A single exposed tryptophan is the landmark of this site: it stands at one end of a greasy helical groove, and a loop crowded with arginine and lysine closes off the other side. The target is a PadR family transcriptional regulator from Candidatus Diapherotrites archaeon, a member of a family of DNA-binding proteins. The binder is a 70-residue minibinder whose two long helices both lie on the site. Structures and effects alike are computed, not measured: each reported effect rests on how a structure prediction model scores the interface.

Target sequence: MPKANTLFLNLLETRALWIIAQKPLHGYAILKELNRNRKRKTTNGTLYPILQKLQRLKLVQLKSKGAREKKTYSITAKGRKTLGEACKELCIAFESIFQDFVCRTCGARVERKR

Starting design: PSMLEMLQSYRANHKIMAKHMQKMMDELLKKAGIAKTKAGKRIKDNFDNFLVDIAGLFDGMIAEQKRLQQ

Co-folded model of the target and the binder:
């Protein structure tokens, strides 16, 4: 089990954190981005517990409230560190799978060793 | 800088792999006789969404590596 990345984040939670890492976003915008290209849309009922968890783990924070800025989720330094560790571990986890699958499926060598 | 190149390669491989896996799932559900049923359609939708979520994960990792520049 990965360490810091898996402060018990699942796939969708990790996706949400990546989305917030790009720029601060309010909840509706995060939901729209999560749903891009999905056949079955997820809902606020799924998203808001995820955002609460990310806040509880201090991976994101609510940015200022006020008339000029809507409440937005922004990534913290801890959140970026967690994403960096997740990236490394996921690359390791997928390396063998992609090498084996692509070779069998395409019948050609893909650029996995460049 | 090789992290970005590796992620881009994995994303491209995922695109190819996902297409084939979607076709294999379609064939499996058809062979099992449930492709047109409510349960079969739900299984297919969940499987397709899983593949989309994996692609989104790679897209996010690539975007972060570009932000860190190389």
């Amino acid at each position: 089990m990965p360490k810091a990345n898996t402060l018990f984040l699942n796939l969708l939670e990790t996706r949400a954190l990546w989305i917030i890492a790009q720029k601060p976003l309010h909840g509706y915008a995060i939901l729209k981005e999560l749903n891009r290209n999905r056949k079955r849309k997820t809902t606020n009922g799924t998203l808001y517990p995820i955002l609460q968890k990310l806040q509880r783990l201090k991976l994101v924070q609510l940015k200022s409230k006020g008339a000029r800025e809507k409440k937005t989720y922004s990534i913290t330094a801890k959140g970026r560190k967690t994403l960096g560790e997740a990236c490394k571990e996921l690359c390791i986890a997928f390396e063998s799978i992609f090498q084996d699958f692509v070779c069998r499926t395409c019948g050609a060598r893909v650029e996995r060793k460049r | 800088p090789s992290m970005l190149e590796m992620l881009q390669s994995y994303r491209a491989n995922h695109k190819i792999m996902a297409k084939h896996m979607q076709k294999m799932m379609d064939e499996l559900l058809k062979k099992a006789g449930i492709a047109k049923t409510k349960a079969g359609k739900r299984i297919k939708d969940n499987f397709d969404n899983f593949l989309v979520d994996i692609a989104g994960l790679f897209d996010g990792m690539i975007a972060e590596q570009k932000r860190l520049q190389q």

The tryptophan is W18. Around it, target residues L11, T14, C87 and L90 form the groove, F94, F98 and F101 form an aromatic ridge, and R36 to R40 form the basic loop. In the starting design, binder helix 1 runs along the ridge, while helix 2 covers the groove and reaches the loop. This design is the first running best.

**Mutant 1: L57F and E64D**

The L57F/E64D mutant is expected to be a weaker binder than the starting design, which stays the running best. Both residues are on helix 2. L57 rests against L11, T14 and L90 of the target, and E64 touches W18 and forms a salt bridge with R80. The model gives no dependable position for either replacement. Phenylalanine is bulkier than leucine and may not fit the groove.

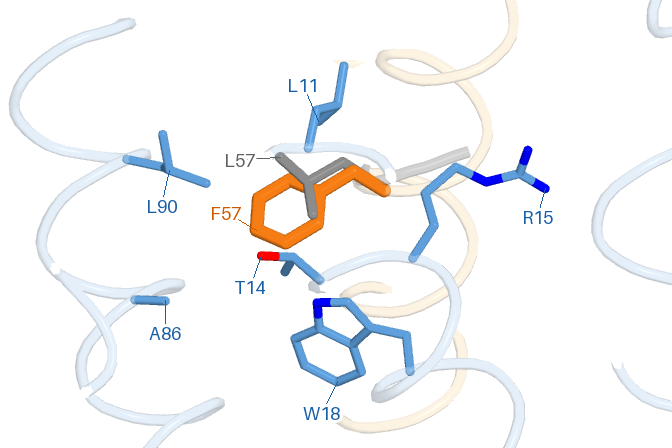
Close-up of L57F near target residues L11, T14, W18 and L90, with the old side chain in gray, the new one in orange and the target in blue. Only one of the repeated predictions is pictured each time, with dashes for its possible hydrogen bonds; the text goes by what most predictions agree on, which may be fewer bonds.

**Mutant 2: D48W and L57I**

With D48W and L57I together, predicted affinity is higher, and both mutations are carried forward. On helix 2, D48 starts with a salt bridge to target K39. W48 gives that up, lies against K39 and hydrogen-bonds to the backbone of N37. I57 keeps L11 and T14 and swaps L90 for R15 and W18. The broad aromatic ring probably offsets the lost charge pair, though the two mutations are not separated.

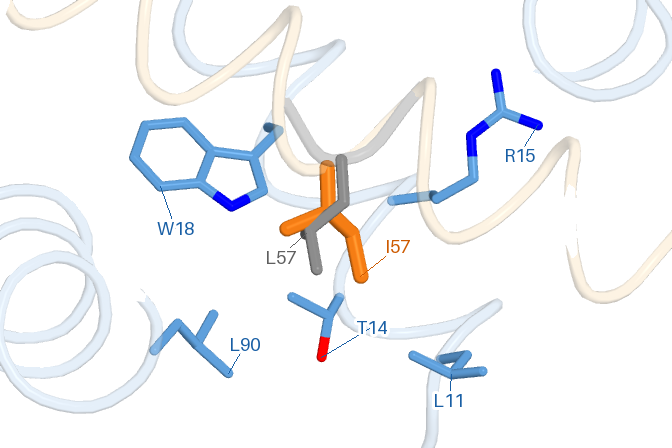
Close-up of L57I in the groove formed by target residues L11, T14, R15, W18 and L90.

**Mutant 3: Y10F and H14F**

Y10F and H14F, both on helix 1, give a mutant that is expected to be a stronger binder, so F10 and F14 join W48 and I57 in the running best. Y10 touches C91, E95 and F98 on the target, whereas F10 meets only F94. H14 lies on F98, and F14 has no steady partner. The whole binder shifts, bringing M3 against C91, F94 and E95. The contacts do not clearly explain the gain.

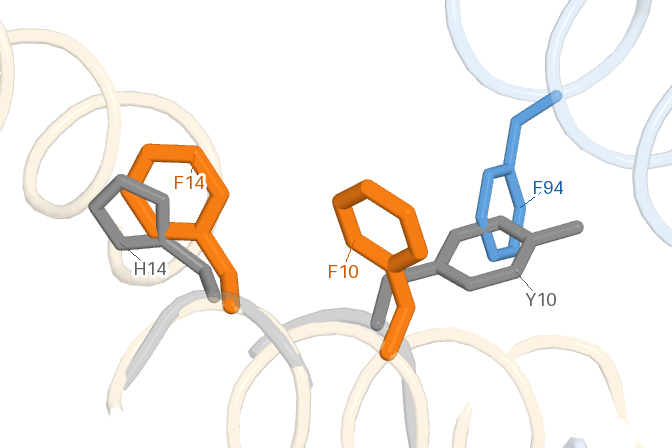
Close-up of Y10F and H14F beside target residue F94, with the old binder laid onto the new pose.

**Mutant 4: R42D and D53R**

Predicted affinity is far lower for the R42D/D53R mutant, and the running best is unchanged. On helix 2, R42 lies alongside target R40, and D53 forms salt bridges with R15 and R38 while touching L11. Neither new side chain is placed with confidence. A likely reason is that D53R sets a positive charge among the target's arginines.

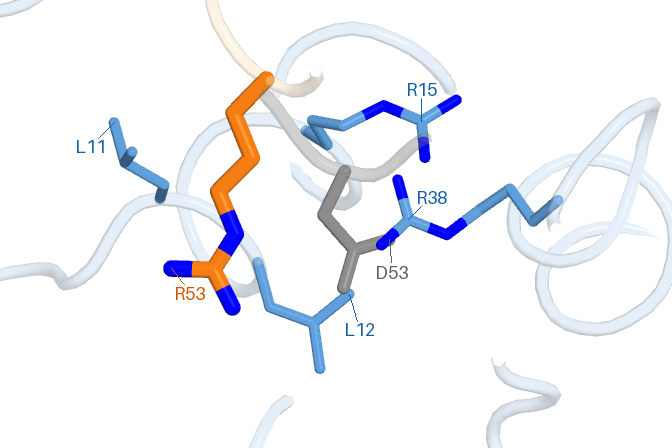
Close-up of D53R among target residues L11, L12, R15 and R38.

**Mutant 5: F50L and R67V**

The F50L/R67V mutant shows essentially unchanged predicted affinity and is not carried forward. On helix 2, F50 and its leucine replacement both rest on target L11. R67 sits near R80, a like charge, and V67 has no steady contact. The pose also shifts, trading the M3 contacts for F10 on C91 and E95 and N13 on F98. Leucine probably serves L11 well enough because it too is greasy.

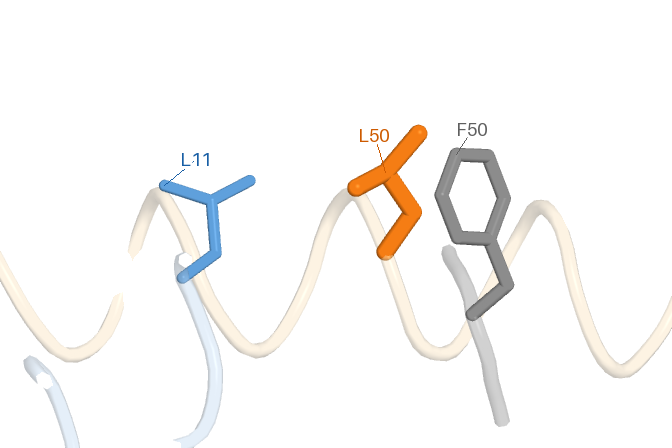
Close-up of F50L against target residue L11.

**Mutant 6: M61L and A63L**

M61L with A63L is expected to be a weaker binder, and the running best stands. M61, on helix 2, touches target C87, L90 and C91, and L61 loses C91. A63 only grazes Q22, while L63 reaches both Q22 and W18. A salt bridge between binder D45 and target R40 disappears as well. With contacts both gained and lost, the cause stays unclear.

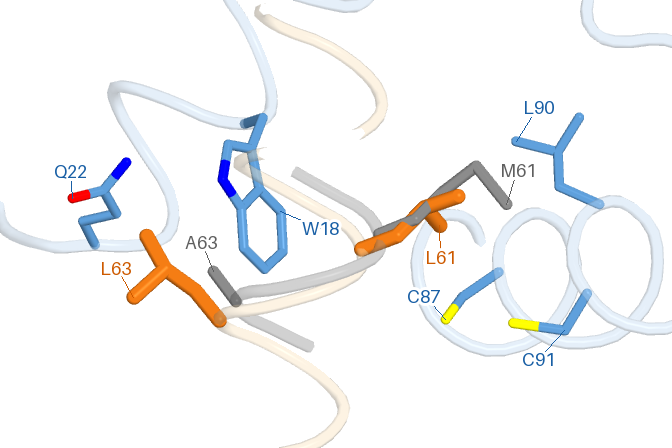
Close-up of M61L and A63L near target residues W18, Q22, C87, L90 and C91.

**Mutant 7: W48D and I57L**

This mutant restores the starting residues at both positions, and its predicted affinity is far lower, so W48 and I57 stay. D48 merely grazes target K39 and no longer hydrogen-bonds to the backbone of N37. L57 keeps L11, T14 and R15 and adds L90. The contacts therefore point more toward the lost tryptophan than toward the leucine, but the pose shifts too and the pair is not separated.

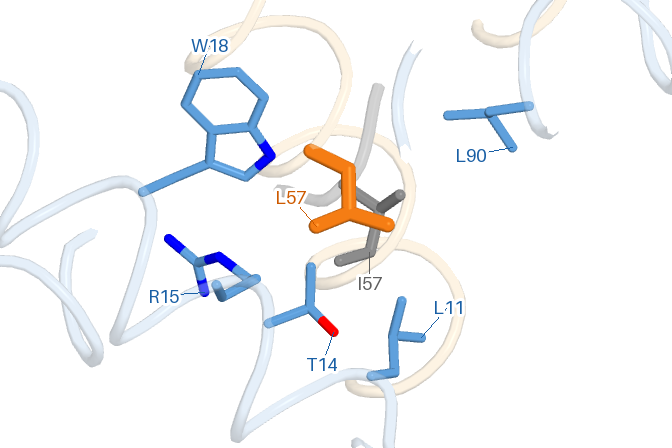
Close-up of I57L beside target residues L11, T14, R15, W18 and L90.

**Mutant 8: F10H and N49D**

F10H and N49D together are expected to make a stronger binder, and both enter the running best. On helix 1, F10 lies against target F94. H10 instead hydrogen-bonds to the backbone of C91 and touches C91, E95 and F98. On helix 2, D49 keeps N49's hydrogen bonds to the backbone of K39 and R40 and adds a salt bridge with R38. An acid plausibly suits this basic loop better than a neutral amide. The pose moves again, and F14 now reaches F94.

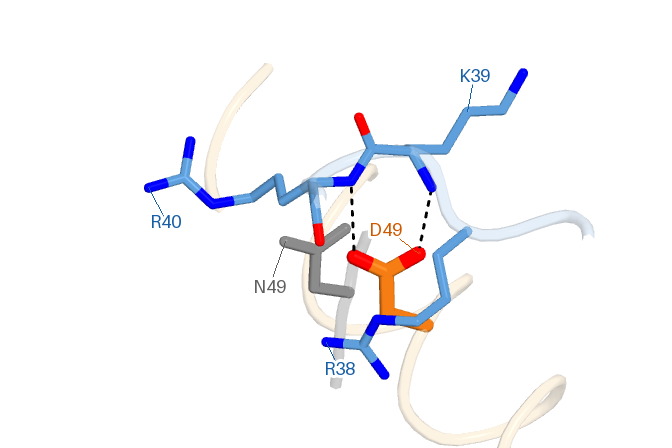
Close-up of N49D at the basic loop, with target residues R38, K39 and R40.

**Mutant 9: G56A and G60A**

For the G56A/G60A mutant, predicted affinity is higher, and both alanines are carried forward. These helix 2 positions face the groove. G56 grazes target R15, and A56 makes firmer contact with it. G60 grazes W18 and Q22, and A60 settles on W18. The small methyl groups probably fill space without crowding, although either one could account for the gain.

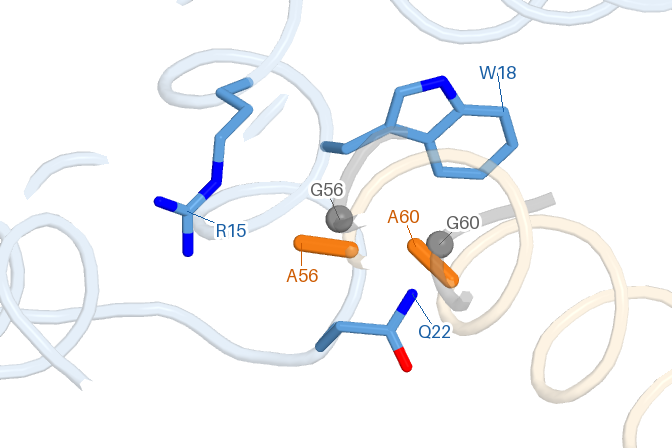
Close-up of G56A and G60A facing target residues R15, W18 and Q22.

**Mutant 10: E27I and D53Q**

E27I with D53Q gives far lower predicted affinity, leaving the running best as it is. On helix 1, I27 gains a contact with target T105 that E27 barely makes. On helix 2, Q53 still touches L11 and R15 and hydrogen-bonds to R38, but both salt bridges of D53 are gone. Losing that negative charge between two arginines is a plausible cause. M21 and M24 also lose F101.

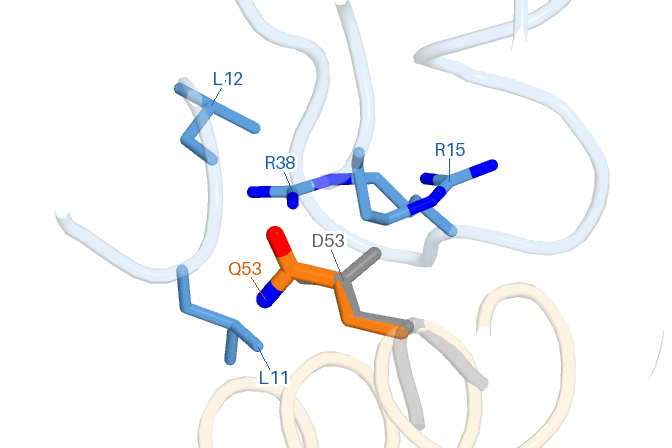
Close-up of D53Q near target residues L11, L12, R15 and R38.

**Mutant 11: N46D and A60Q**

The N46D/A60Q mutant is expected to be a weaker binder and is set aside. On helix 2, N46 hydrogen-bonds to target R40, and D46 turns this into a salt bridge. Q60 still rests on W18, as A60 does. Since the charge pair looks favorable, the larger, polar glutamine against the tryptophan may be the problem, but nothing here isolates it.

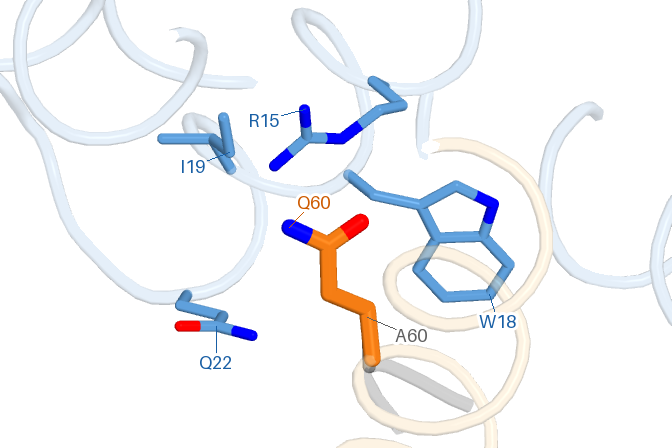
Close-up of A60Q near target residues R15, W18, I19 and Q22.

**Mutant 12: H10Y and I57R**

Predicted affinity is far lower with H10Y and I57R, and neither is kept. On helix 1, Y10 still touches target C91 and F98 but loses H10's contact with E95 and its hydrogen bond to the backbone of C91. On helix 2, R57 gives up L11, R15 and W18, keeps T14 and gains L90. A charged side chain is probably a poor match for this mostly greasy pocket.

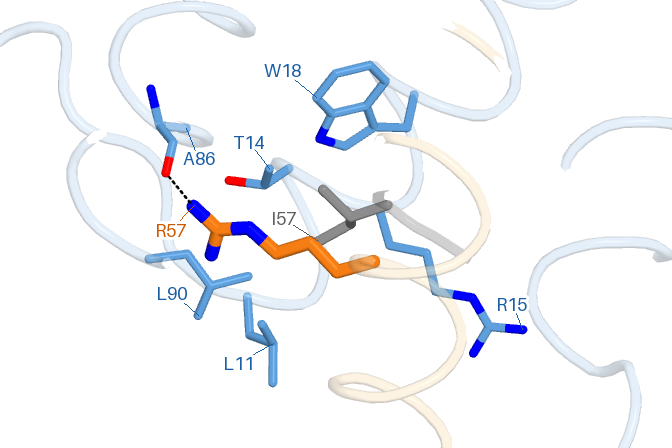
Close-up of I57R in the groove with target residues L11, T14, R15, W18 and L90.

**Mutant 13: M24L and A56I**

The M24L/A56I mutant is expected to be a far weaker binder, so M24 and A56 remain. M24, on helix 1, touches target F101, C103 and R104, while L24 has no steady contact. I56 still lies on R15, as A56 does. Leucine is shorter than methionine and may not reach the loop, and the bulk of I56 may add to the loss.

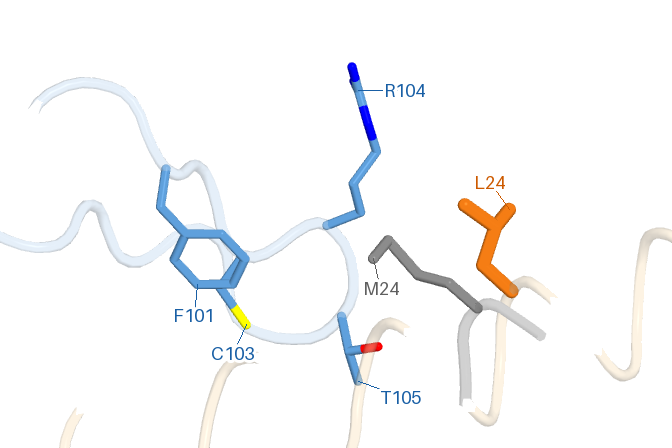
Close-up of M24L near target residues F101, C103, R104 and T105.

**Mutant 14: L7W and M17I**

L7W and M17I, both on helix 1, give far lower predicted affinity, and the running best holds. L7 touches target C87 and C91, and W7 keeps only C91. M17 spans I97, F98, F101 and V110, and I17 retains only the two phenylalanines. The shorter isoleucine probably covers less of the ridge. H10 also loses its hydrogen bond to the backbone of C91.

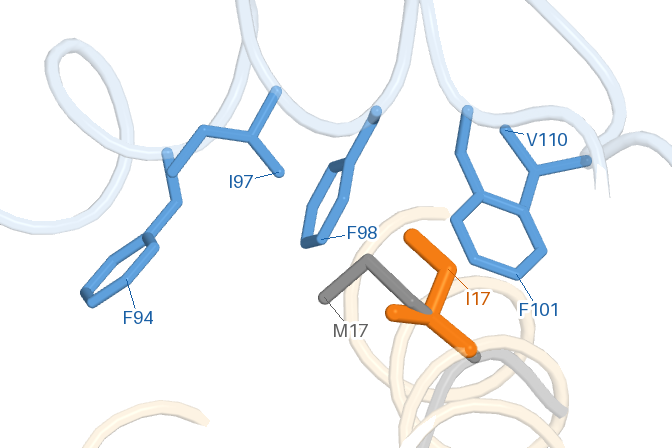
Close-up of M17I along target residues F94, I97, F98, F101 and V110.

**Mutant 15: R42S and D49W**

With R42S and D49W, the design is expected to be a far weaker binder, and neither mutation is kept. On helix 2, R42 lies along target R40, which S42 only grazes. W49 touches N37 and R38 but loses D49's salt bridge with R38 and its hydrogen bonds to the backbone of K39 and R40. The missing negative charge is a likely cause. W48 loses its own contacts with N37 and K39 too.

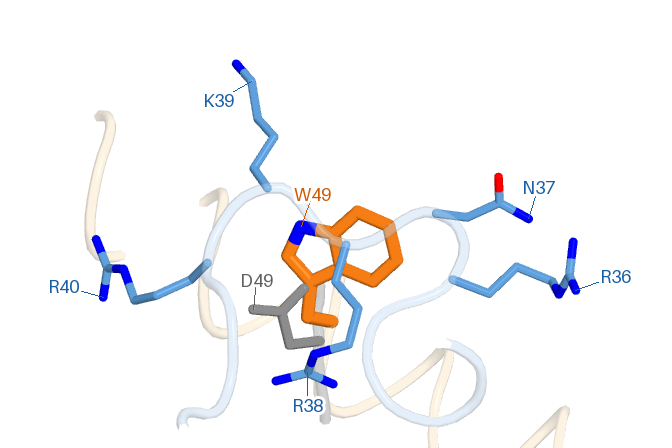
Close-up of D49W at the basic loop, with target residues R36, N37, R38, K39 and R40.

**Mutant 16: L7N and I54V**

Predicted affinity is lower for the L7N/I54V mutant, which does not replace the running best. On helix 1, N7 only grazes target C87 and C91, where L7 sits firmly. On helix 2, V54 keeps I54's contacts with L11 and F94. Polar asparagine is probably less at home than leucine on this greasy surface, though the slightly smaller valine may matter as well.

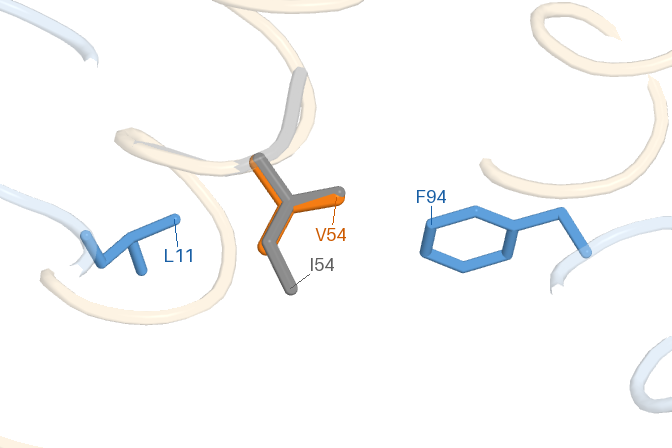
Close-up of I54V between target residues L11 and F94.

**Mutant 17: L7R and D49Y**

L7R with D49Y is expected to be a far weaker binder, and the running best is unchanged. R7 grazes target C87 and loses C91. Y49 still hydrogen-bonds to the backbone of K39 and R40 and touches the loop, but the salt bridge with R38 is gone. Losing the acid's charge plausibly hurts here, as may placing a charge at position 7.

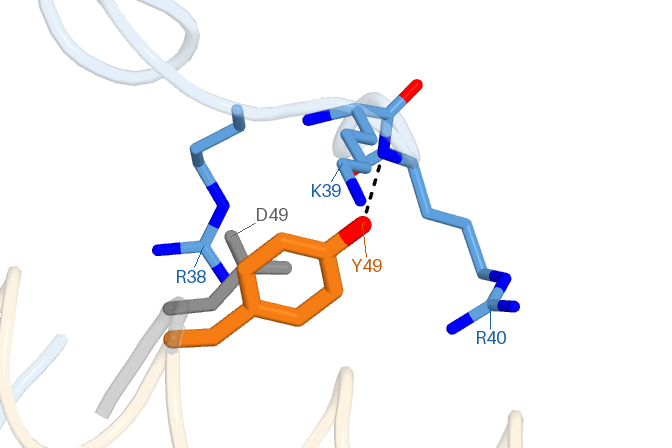
Close-up of D49Y near target residues R38, K39 and R40.

**Mutant 18: H10Q and E64Y**

The H10Q/E64Y mutant has about the same predicted affinity as the running best, which is retained. On helix 1, Q10 keeps the hydrogen bond to the backbone of target C91 and the contacts with C91 and F98, losing only E95. On helix 2, Y64 stays on W18 but gives up the salt bridge with R80. Glutamine is polar like histidine, which may be why it substitutes well.

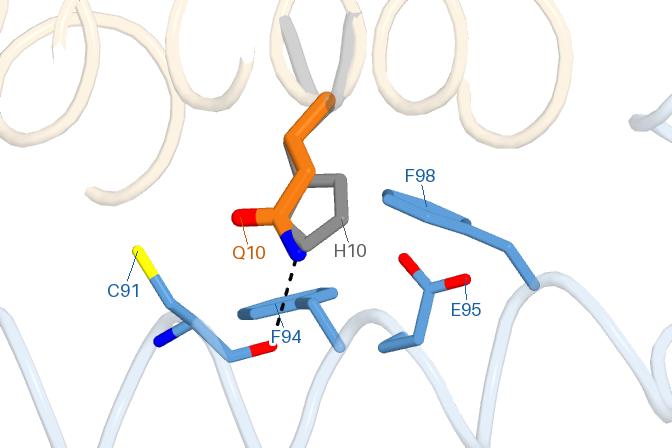
Close-up of H10Q near target residues C91, F94, E95 and F98.

**Mutant 19: N13D and A56N**

N13D and A56N together give lower predicted affinity, and neither is adopted. On helix 1, D13 keeps N13's contact with target F98 and adds V110. On helix 2, N56 stays on R15 and gains hydrogen bonds to R36, including its backbone. Binder F58 loses L90. The added contacts do not explain the drop.

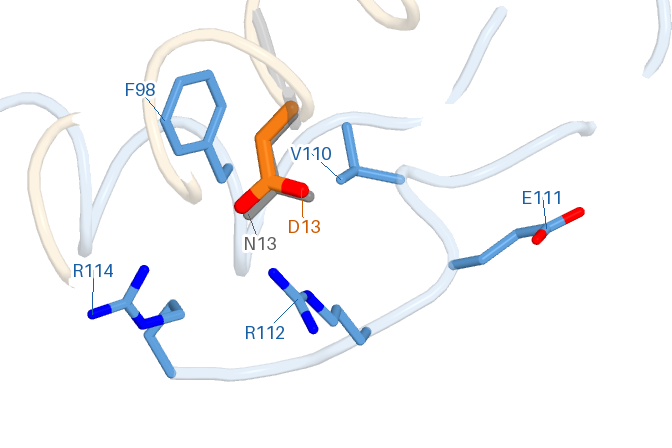
Close-up of N13D near target residues F98, V110, E111, R112 and R114.

**Overall best and what the target wants**

The G56A/G60A mutant is the overall best. It differs from the starting design by Y10H, H14F, D48W, N49D, G56A, L57I and G60A, and its predicted affinity is far higher.

Final design: PSMLEMLQSHRANFKIMAKHMQKMMDELLKKAGIAKTKAGKRIKDNFWDFLVDIAAIFDAMIAEQKRLQQ

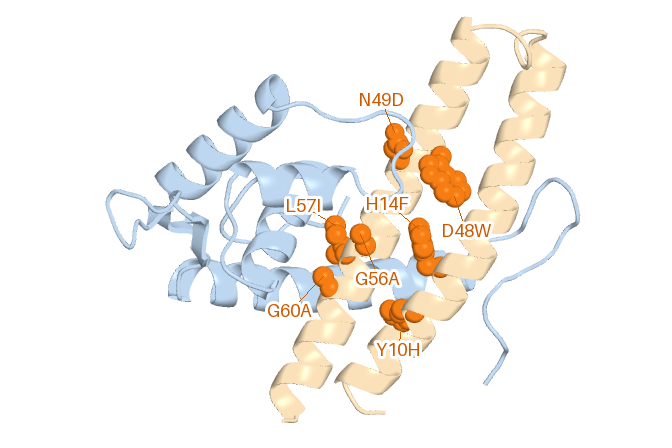
The whole final complex, with the target in pale blue, the binder in pale orange and the side chains that differ from the start as orange spheres.

Every mutant pairs two mutations, so these lessons describe what the predictions favor, not proven single effects.

At the basic loop, they favor acids at binder positions 49 and 53, facing R38 and R15. Every replacement of either acid comes with far lower predicted affinity. Tryptophan at 48, over K39, is favored both when it is added and when it is removed.

In the groove, position 57 favors isoleucine; phenylalanine, leucine and arginine all appear in lower-ranked mutants. Positions 56 and 60, against R15 and W18, favor alanine over glycine, and larger side chains there accompany losses.

Along the ridge, position 10 favors a polar side chain that hydrogen-bonds to the backbone of C91, with histidine and glutamine about equal. Leucine at 7 and methionines at 17 and 24 are best left in place, since each replacement tried coincides with a loss. Positions 50, 64 and 67 look more tolerant, though E64D falls in a weaker pair.

What to avoid, then, is positive charge facing the target's arginines, charge or excess bulk in the groove, and short side chains where methionine spans the ridge.